# Mutating a minibinder against a Fusobacterium cyclophilin-like fold protein

The target is a cyclophilin-like fold protein from Fusobacterium, possibly a single domain of it.

Target sequence: MKKFSIYFYTFFIILFFKNYESYSNLNDDNLKKEVIKTINMQIGNKNFTIKLFDNNAAQNLITQLPLTLDMKELNGNEKYSYLPKKLPADSQNISEIKAGDLMLFGSDCLVLFYKNFHTSYSYTKIGYIENIDELTAALGNRNIKVKLNILY

Starting binder sequence: MKLTVSELLDRAMKELPEEDREKLAGVVENIKKRLDEPFSPVQALQFLFGLLQREANDENDDLLEKLFEKAMEVVKRLEEEEQ

In silico complex, binder last:
Amino acid sequence: MKKFSIYFYTFFIILFFKNYESYSNLNDDNLKKEVIKTINMQIGNKNFTIKLFDNNAAQNLITQLPLTLDMKELNGNEKYSYLPKKLPADSQNISEIKAGDLMLFGSDCLVLFYKNFHTSYSYTKIGYIENIDELTAALGNRNIKVKLNILY
Amino acid sequence: MKLTVSELLDRAMKELPEEDREKLAGVVENIKKRLDEPFSPVQALQFLFGLLQREANDENDDLLEKLFEKAMEVVKRLEEEEQ
């Protein structure tokens, strides 16, 4: 279970964070839009509501449902899985991750965060889950199988 | 200047001994399947790091660190050429 060294990862972020400061132009208009659709994430016997953003990637994800994903643990703060089909990515500098955030890394890596932290990486926003305490307990710290589906 | 993660990988792989390149061939092939659009050198490096983290295990992590170090050297040279 050995990953890249934590020192190596830390130095990389520090070096490149300074060079990236000026490139982001955040637009609050996207934050004011209502969530248009919800989908379900099932972990074991528990169900969680994912509130989807109104963007091309999130709406395209719906067309791939239902999905069963073997999500892998990474960095002690996220689970990830590759999707069977790519999504139309629109990667943005996020800077602040919140527990429950669901994002796309690259074009096909679905990422569910379960801790708060700052990042210099780019993601496409997909959605979020609000019930954080129950979500974190259900996710645990190991690889986990989840099901994504539409509830009628 | 822009380049794909595949182009960054190719440049970094040329900096490694043949033995190391042979051991990395499978990982490199998996990564090249993921992204084929161009990015700035720094952004390509950030995506490469994330992709390498997802490929890492107890048997290859030291070799993946060598590869990423070469990729950082490539990006540093490219950024210096832009100045």

All structures and effects on binding described here are computed predictions, not measurements.

## 1. Position 75

What happens with isoleucine in place of Val75, in the binder's fourth helix?

The modelled interaction gets much weaker, so the starting design remains the parent. Val75 has no steady contact with the target, yet the variant finds no reliable binding position. The contacts do not explain the loss.

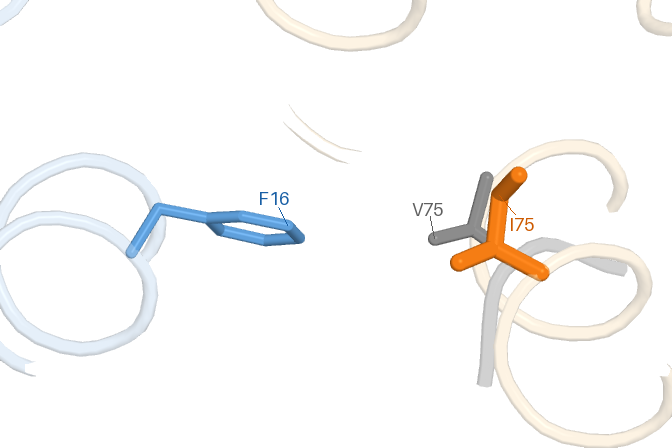
Isoleucine in place of Val75, overlaid on the parent's pose, with the old side chain gray, the new one orange and target Phe16 blue. Each close-up shows one of several predicted models, with close polar atoms joined by dashes; the text counts only contacts that most of the models share.

## 2. Position 54

How does the binder fare with lysine in place of Arg54, in its third helix?

The mutation is predicted to be strongly deleterious and is dropped. Arg54 lies against target Leu74, Tyr80, Phe105 and Cys109, forms a salt bridge with Glu78 and makes a backbone hydrogen bond to Tyr80. The variant cannot be placed with confidence. Lysine keeps the charge, so arginine's reach and flat guanidinium group probably matter too.

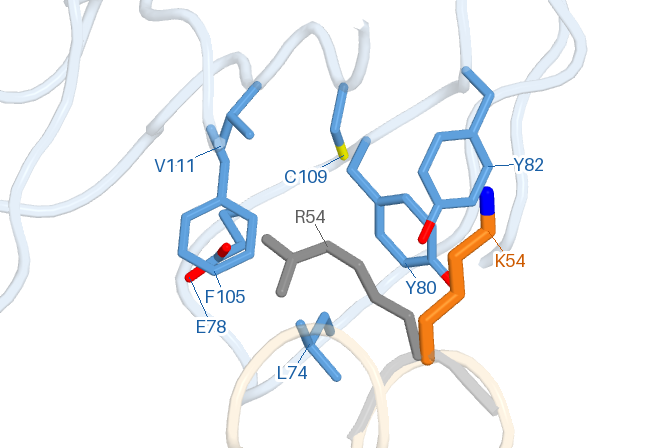
Lysine in place of Arg54, overlaid on the parent's pose, with target Leu74, Glu78, Tyr80 and Phe105.

## 3. Position 61

What is the effect of asparagine in place of Asp61, in the fourth helix?

Predicted binding weakens sharply, and the parent stays. Asp61 rests against target Lys2, whereas the variant has no dependable pose. Removing a negative charge beside the target's lysine-rich N-terminus may be the cause.

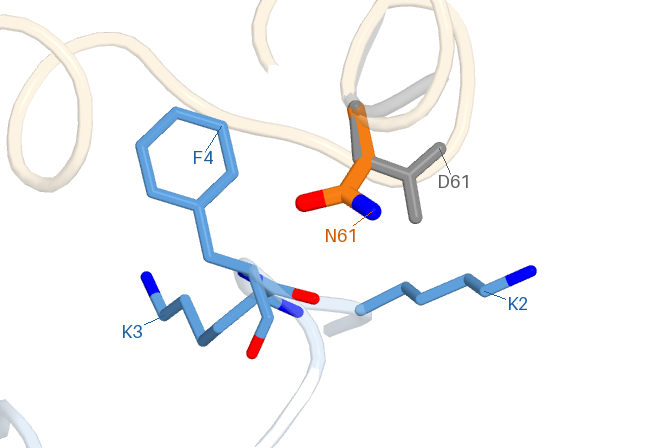
Asparagine in place of Asp61, overlaid on the parent's pose, with target Lys2, Lys3 and Phe4.

## 4. Positions 35 and 57

What comes of two loop mutations, threonine in place of Leu35 and aspartate in place of Asn57?

The modelled interaction gets much stronger, and this variant becomes the parent. Leu35 sits against target Gly106, while threonine only grazes Gly106 and Ser107. Position 57 loses its faint contact with target Lys2.

The gains lie elsewhere: binder Arg34 adds a backbone-to-backbone hydrogen bond with target Ser107 and packs against Asp108, and binder Glu37 meets target Ala89. The smaller threonine might let the loop settle closer, but neither mutation is tested alone.

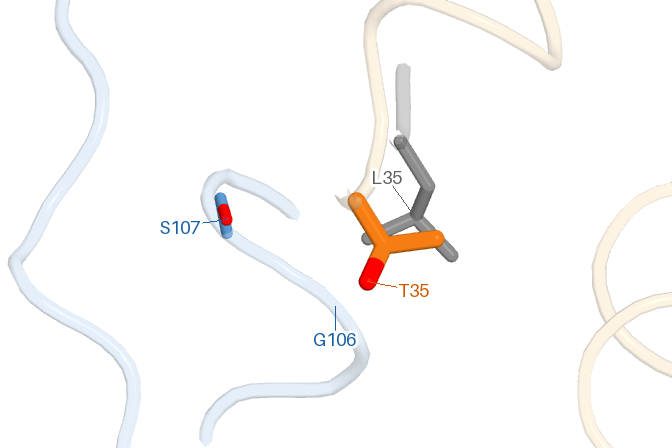
Threonine in place of Leu35, with target Gly106 and Ser107.

## 5. Position 61

How does glutamate in place of Asp61 affect the binder?

It is predicted to be deleterious and is not kept. In this parent, Asp61 just brushes target Lys2 and Phe4, while the longer glutamate lies against Lys3. Binder Ala56 gains contact with target Phe4, and binder Asp58 loses target Met1. Together with the asparagine variant, this suggests that both charge and length count here.

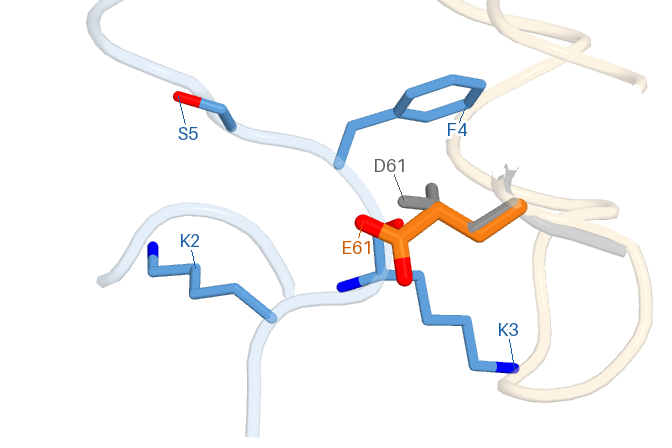
Glutamate in place of Asp61, with target Lys2, Lys3, Phe4 and Ser5.

## 6. Positions 47 and 51

What follows from leucine in place of Phe47 and tyrosine in place of Leu51, both in the third helix?

The modelled interaction gets weaker, so the parent is retained. Both positions still touch target Phe105, but leucine loses Phe47's contacts with Ser91 and Ser122, and the binder shifts. Its Arg54 regains the backbone hydrogen bond to target Tyr80, but the contacts that its Arg34 and Glu37 gain in variant 4 disappear. That trade may explain the decline, and either mutation could be responsible.

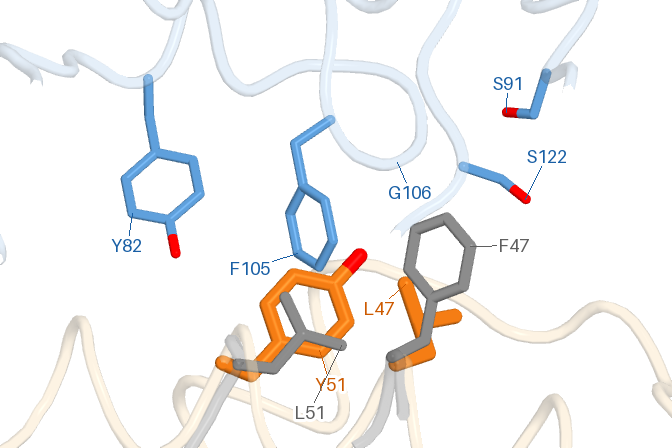
Leucine in place of Phe47 and tyrosine in place of Leu51, with target Ser91, Phe105 and Ser122.

## 7. Position 46

What does arginine in place of Gln46, in the third helix, do?

The predicted effect is severely deleterious, and the mutation is discarded. Gln46 hydrogen-bonds to target Ser120, but with arginine no convincing complex emerges. A longer, charged side chain may not fit where the neutral amide does.

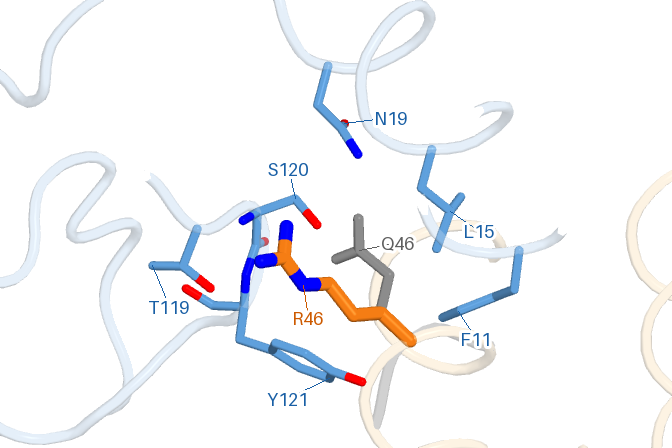
Arginine in place of Gln46, overlaid on the parent's pose, with target Thr119, Ser120 and Tyr121.

## 8. Position 54

What is the result of asparagine in place of Arg54?

The modelled interaction weakens greatly, leaving the parent unchanged and the variant's placement uncertain. Short, neutral asparagine presumably cannot replace the salt bridge to target Glu78 or the packing against Leu74, Tyr80 and Phe105. As with lysine, arginine's shape appears hard to imitate.

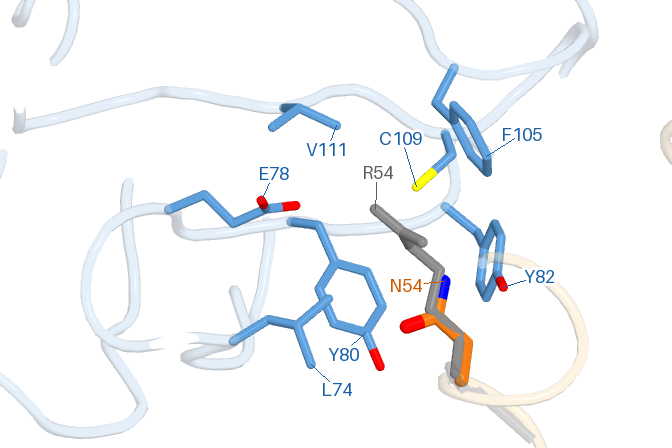
Asparagine in place of Arg54, overlaid on the parent's pose, with target Leu74, Glu78, Tyr80 and Phe105.

## 9. Positions 46 and 49

How does the third helix respond to tryptophan in place of both Gln46 and Phe49?

The pair is predicted to be highly deleterious and is set aside. In the parent, Gln46 bonds to target Ser120, and Phe49 nestles against target Phe4 and Phe8. The variant has no reliable pose. Two bulky rings may crowd the interface, though their effects cannot be separated.

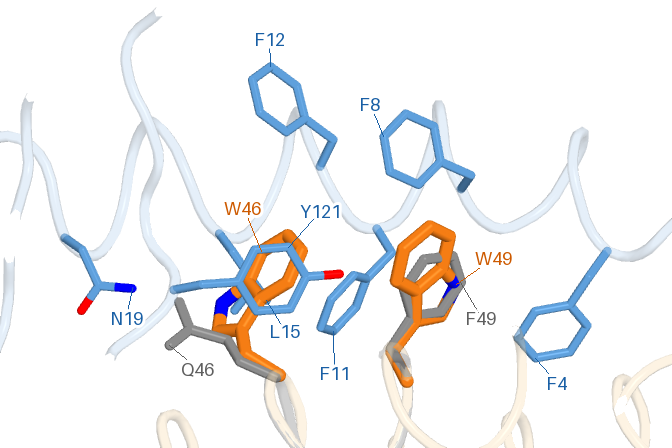
Tryptophan in place of Gln46 and Phe49, overlaid on the parent's pose, with target Phe4, Phe8 and Tyr121.

## 10. Positions 51 and 53

What happens with tryptophan in place of both Leu51 and Gln53, in the same helix?

Modelled binding becomes far weaker, and neither mutation is kept. Leu51 touches target Phe105, while Gln53 lies against target Leu74 and hydrogen-bonds to Asn75. The variant does not dock convincingly, perhaps because of excess bulk at either site or the loss of the glutamine's amide.

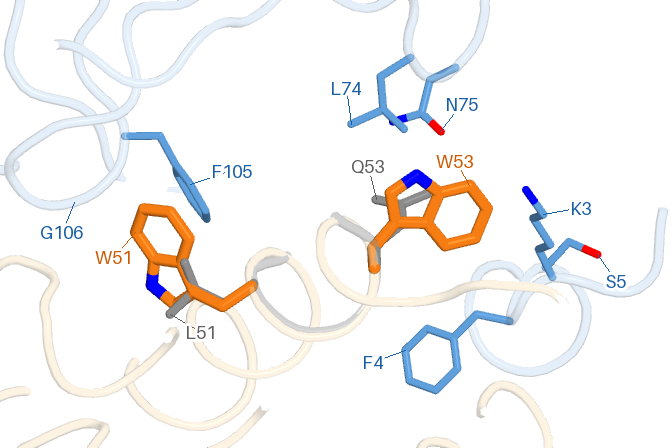
Tryptophan in place of Leu51 and Gln53, overlaid on the parent's pose, with target Leu74, Asn75 and Phe105.

## 11. Position 50

What is the effect of methionine in place of Gly50, in the third helix?

It is predicted to be strongly deleterious, so glycine stays. Gly50 makes only glancing contact with target Phe105 and Tyr121, and the variant cannot be positioned reliably. Having no side chain probably lets the helix approach these rings, an approach that methionine would obstruct.

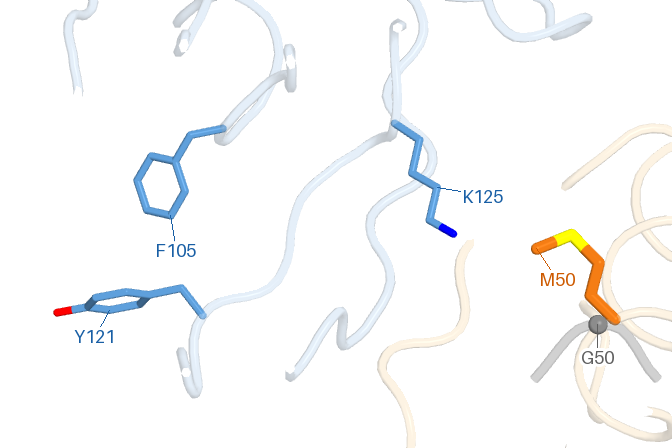
Methionine in place of Gly50, with target Phe105, Tyr121 and Lys125.

## 12. Positions 51 and 52

How does the binder fare with phenylalanine in place of Leu51 and methionine in place of Leu52?

The modelled interaction gets much stronger, making this the new parent. Position 51 still contacts target Phe105 and position 52 target Phe4, while binder Phe68 newly meets target Phe8. An aromatic ring and a flexible methionine may fit these partners more snugly, but neither can be credited alone. The less favorable tyrosine and tryptophan variants at 51 also carry second mutations, so they do not settle which ring suits it.

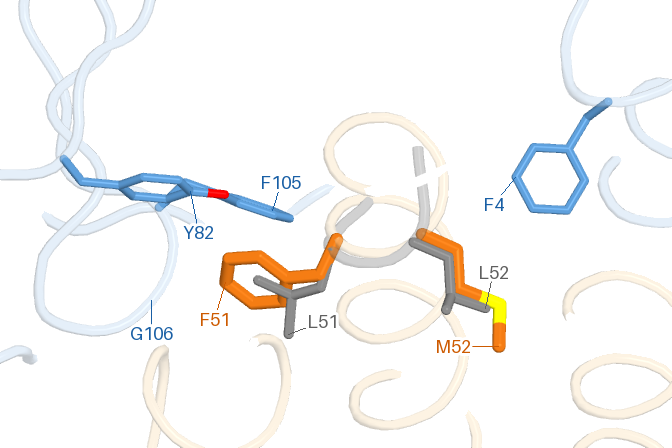
Phenylalanine in place of Leu51 and methionine in place of Leu52, with target Phe4 and Phe105.

## 13. Positions 34 and 68

What comes of glutamate in place of Arg34, in the second helix, with valine in place of Phe68, in the fourth?

Predicted binding drops steeply, and the parent stands. Arg34 lies against target Tyr82, bonds backbone to backbone with Ser107 and forms a salt bridge with Asp108. Binder Phe68 contacts target Phe8 and Phe12. The variant has no trustworthy pose: glutamate could repel Asp108, valine could fall short of the rings, or both.

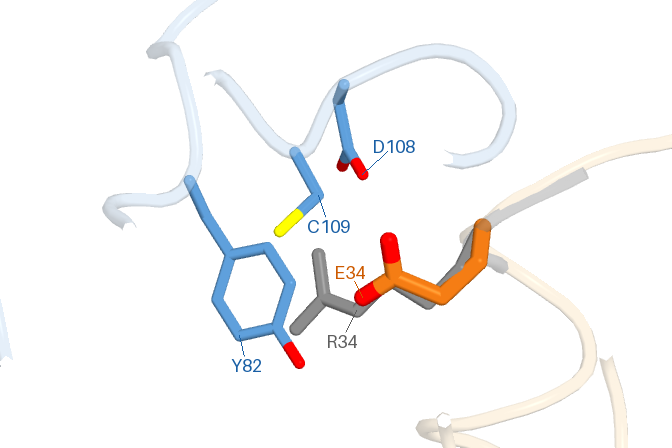
Glutamate in place of Arg34, overlaid on the parent's pose, with target Tyr82, Asp108 and Cys109.

## 14. Positions 34 and 49

What follows from phenylalanine in place of Arg34 and isoleucine in place of Phe49?

This combination is predicted to be very deleterious and is not carried forward. No well-defined complex forms. Phenylalanine cannot make a salt bridge with target Asp108, and branched isoleucine may fit poorly where Phe49 meets target Phe4, Phe8 and Tyr9. Each mutation's share is unknown.

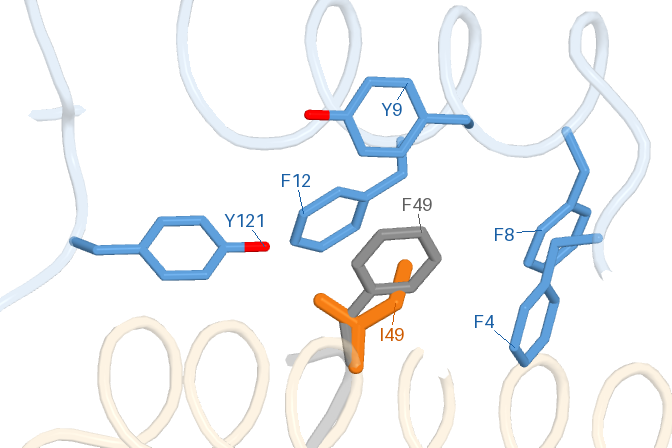
Isoleucine in place of Phe49, overlaid on the parent's pose, with target Phe4, Phe8 and Tyr9.

## 15. Position 47

What does glutamine in place of Phe47 do?

The mutation is predicted to be beneficial, and the variant becomes the parent. Phe47 touches target Phe105 and Ser122. Glutamine gives up Phe105 but keeps Ser122 and hydrogen-bonds to its backbone.

Binder Gln43 also gains a hydrogen bond to the backbone of target Ser120, and binder Glu37 and Phe39 reach target Ser91, although binder Phe68 loses target Phe8. These serine-bearing loops seem better served by an amide than by a hydrophobic ring.

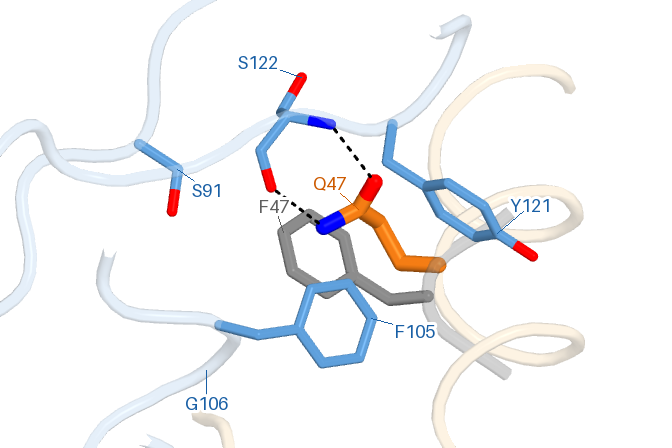
Glutamine in place of Phe47, with target Ser91, Phe105 and Ser122.

## 16. Position 46

How does leucine in place of Gln46 affect the binder?

The modelled interaction gets far weaker, so the mutation is dropped. Gln46 now lies against target Phe17, Ser120 and Tyr121, and the leucine variant has no settled pose. Since arginine is also unfavorable, the site may need glutamine's slim, neutral but polar side chain.

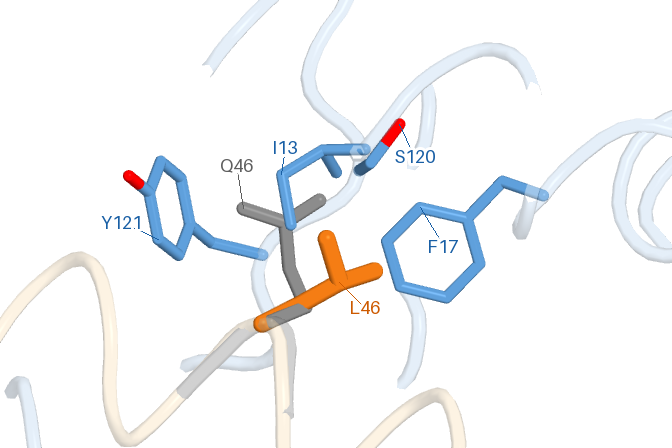
Leucine in place of Gln46, overlaid on the parent's pose, with target Phe17, Ser120 and Tyr121.

## 17. Positions 34 and 72

What is the result of valine in place of Arg34 with asparagine in place of Met72, in the fourth helix?

The predicted effect is strongly deleterious, and the parent is kept. The variant's placement is unreliable. Valine cannot pair with target Asp108, and polar asparagine is probably a poor substitute for Met72 against target Phe12 and Phe16. Either change could account for the loss.

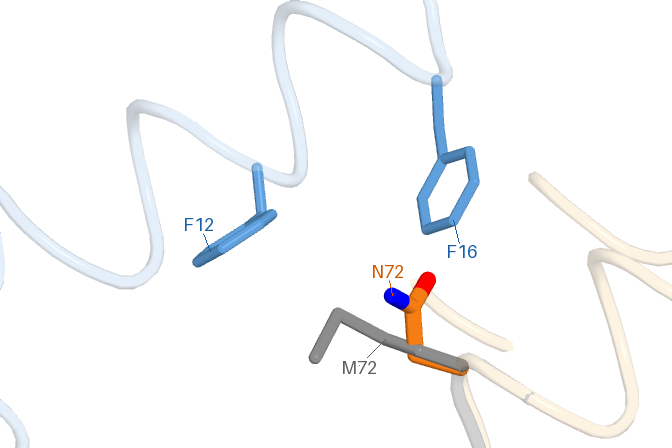
Asparagine in place of Met72, overlaid on the parent's pose, with target Phe12 and Phe16.

## What the target asks of a binder

The best design is variant 15, which carries Thr35, Gln47, Phe51, Met52 and Asp57. Its modelled interaction is much stronger than the starting design's, and its interface is predicted with confidence.

Final binder sequence: MKLTVSELLDRAMKELPEEDREKLAGVVENIKKRTDEPFSPVQALQQLFGFMQREADDENDDLLEKLFEKAMEVVKRLEEEEQ

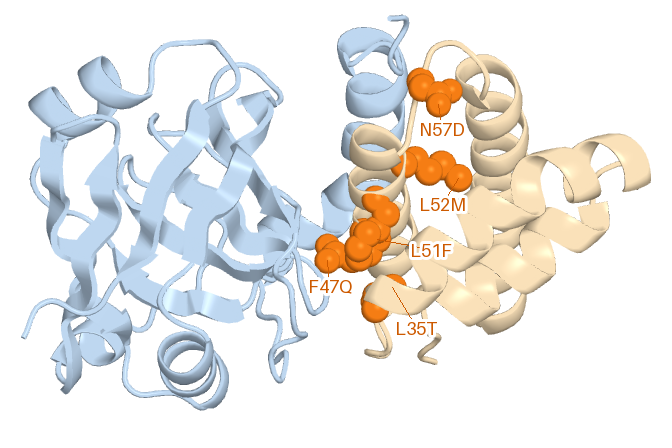
The final complex, with the target pale blue, the binder pale orange and side chains that differ from the start as orange spheres.

The predictions favor a binder whose third helix carries most of the interface. It needs arginine at 54 for target Glu78 and the neighboring rings, and glycine at 50. Glutamines at 43, 46, 47 and 53 supply polar partners for target Ser120, Tyr121, Ser122 and Asn75.

Hydrophobic side chains suit the aromatic patches. Binder Phe51 meets target Phe105, while binder Phe49, Met52, Leu64, Phe68 and Met72 cover the target's N-terminal stretch from Phe4 to Phe16. At the edges, the models favor Asp61 beside the target's N-terminal lysines, Thr35 and Asp57 as a pair, and Arg34 opposite target Asp108, although Arg34 is only ever replaced alongside another mutation.

The predictions argue against shortening Arg54, filling the space at Gly50, making position 46 charged or hydrophobic, and adding pairs of tryptophans to the third helix. Even conservative mutations at binder Asp61 and Val75 are predicted to be deleterious.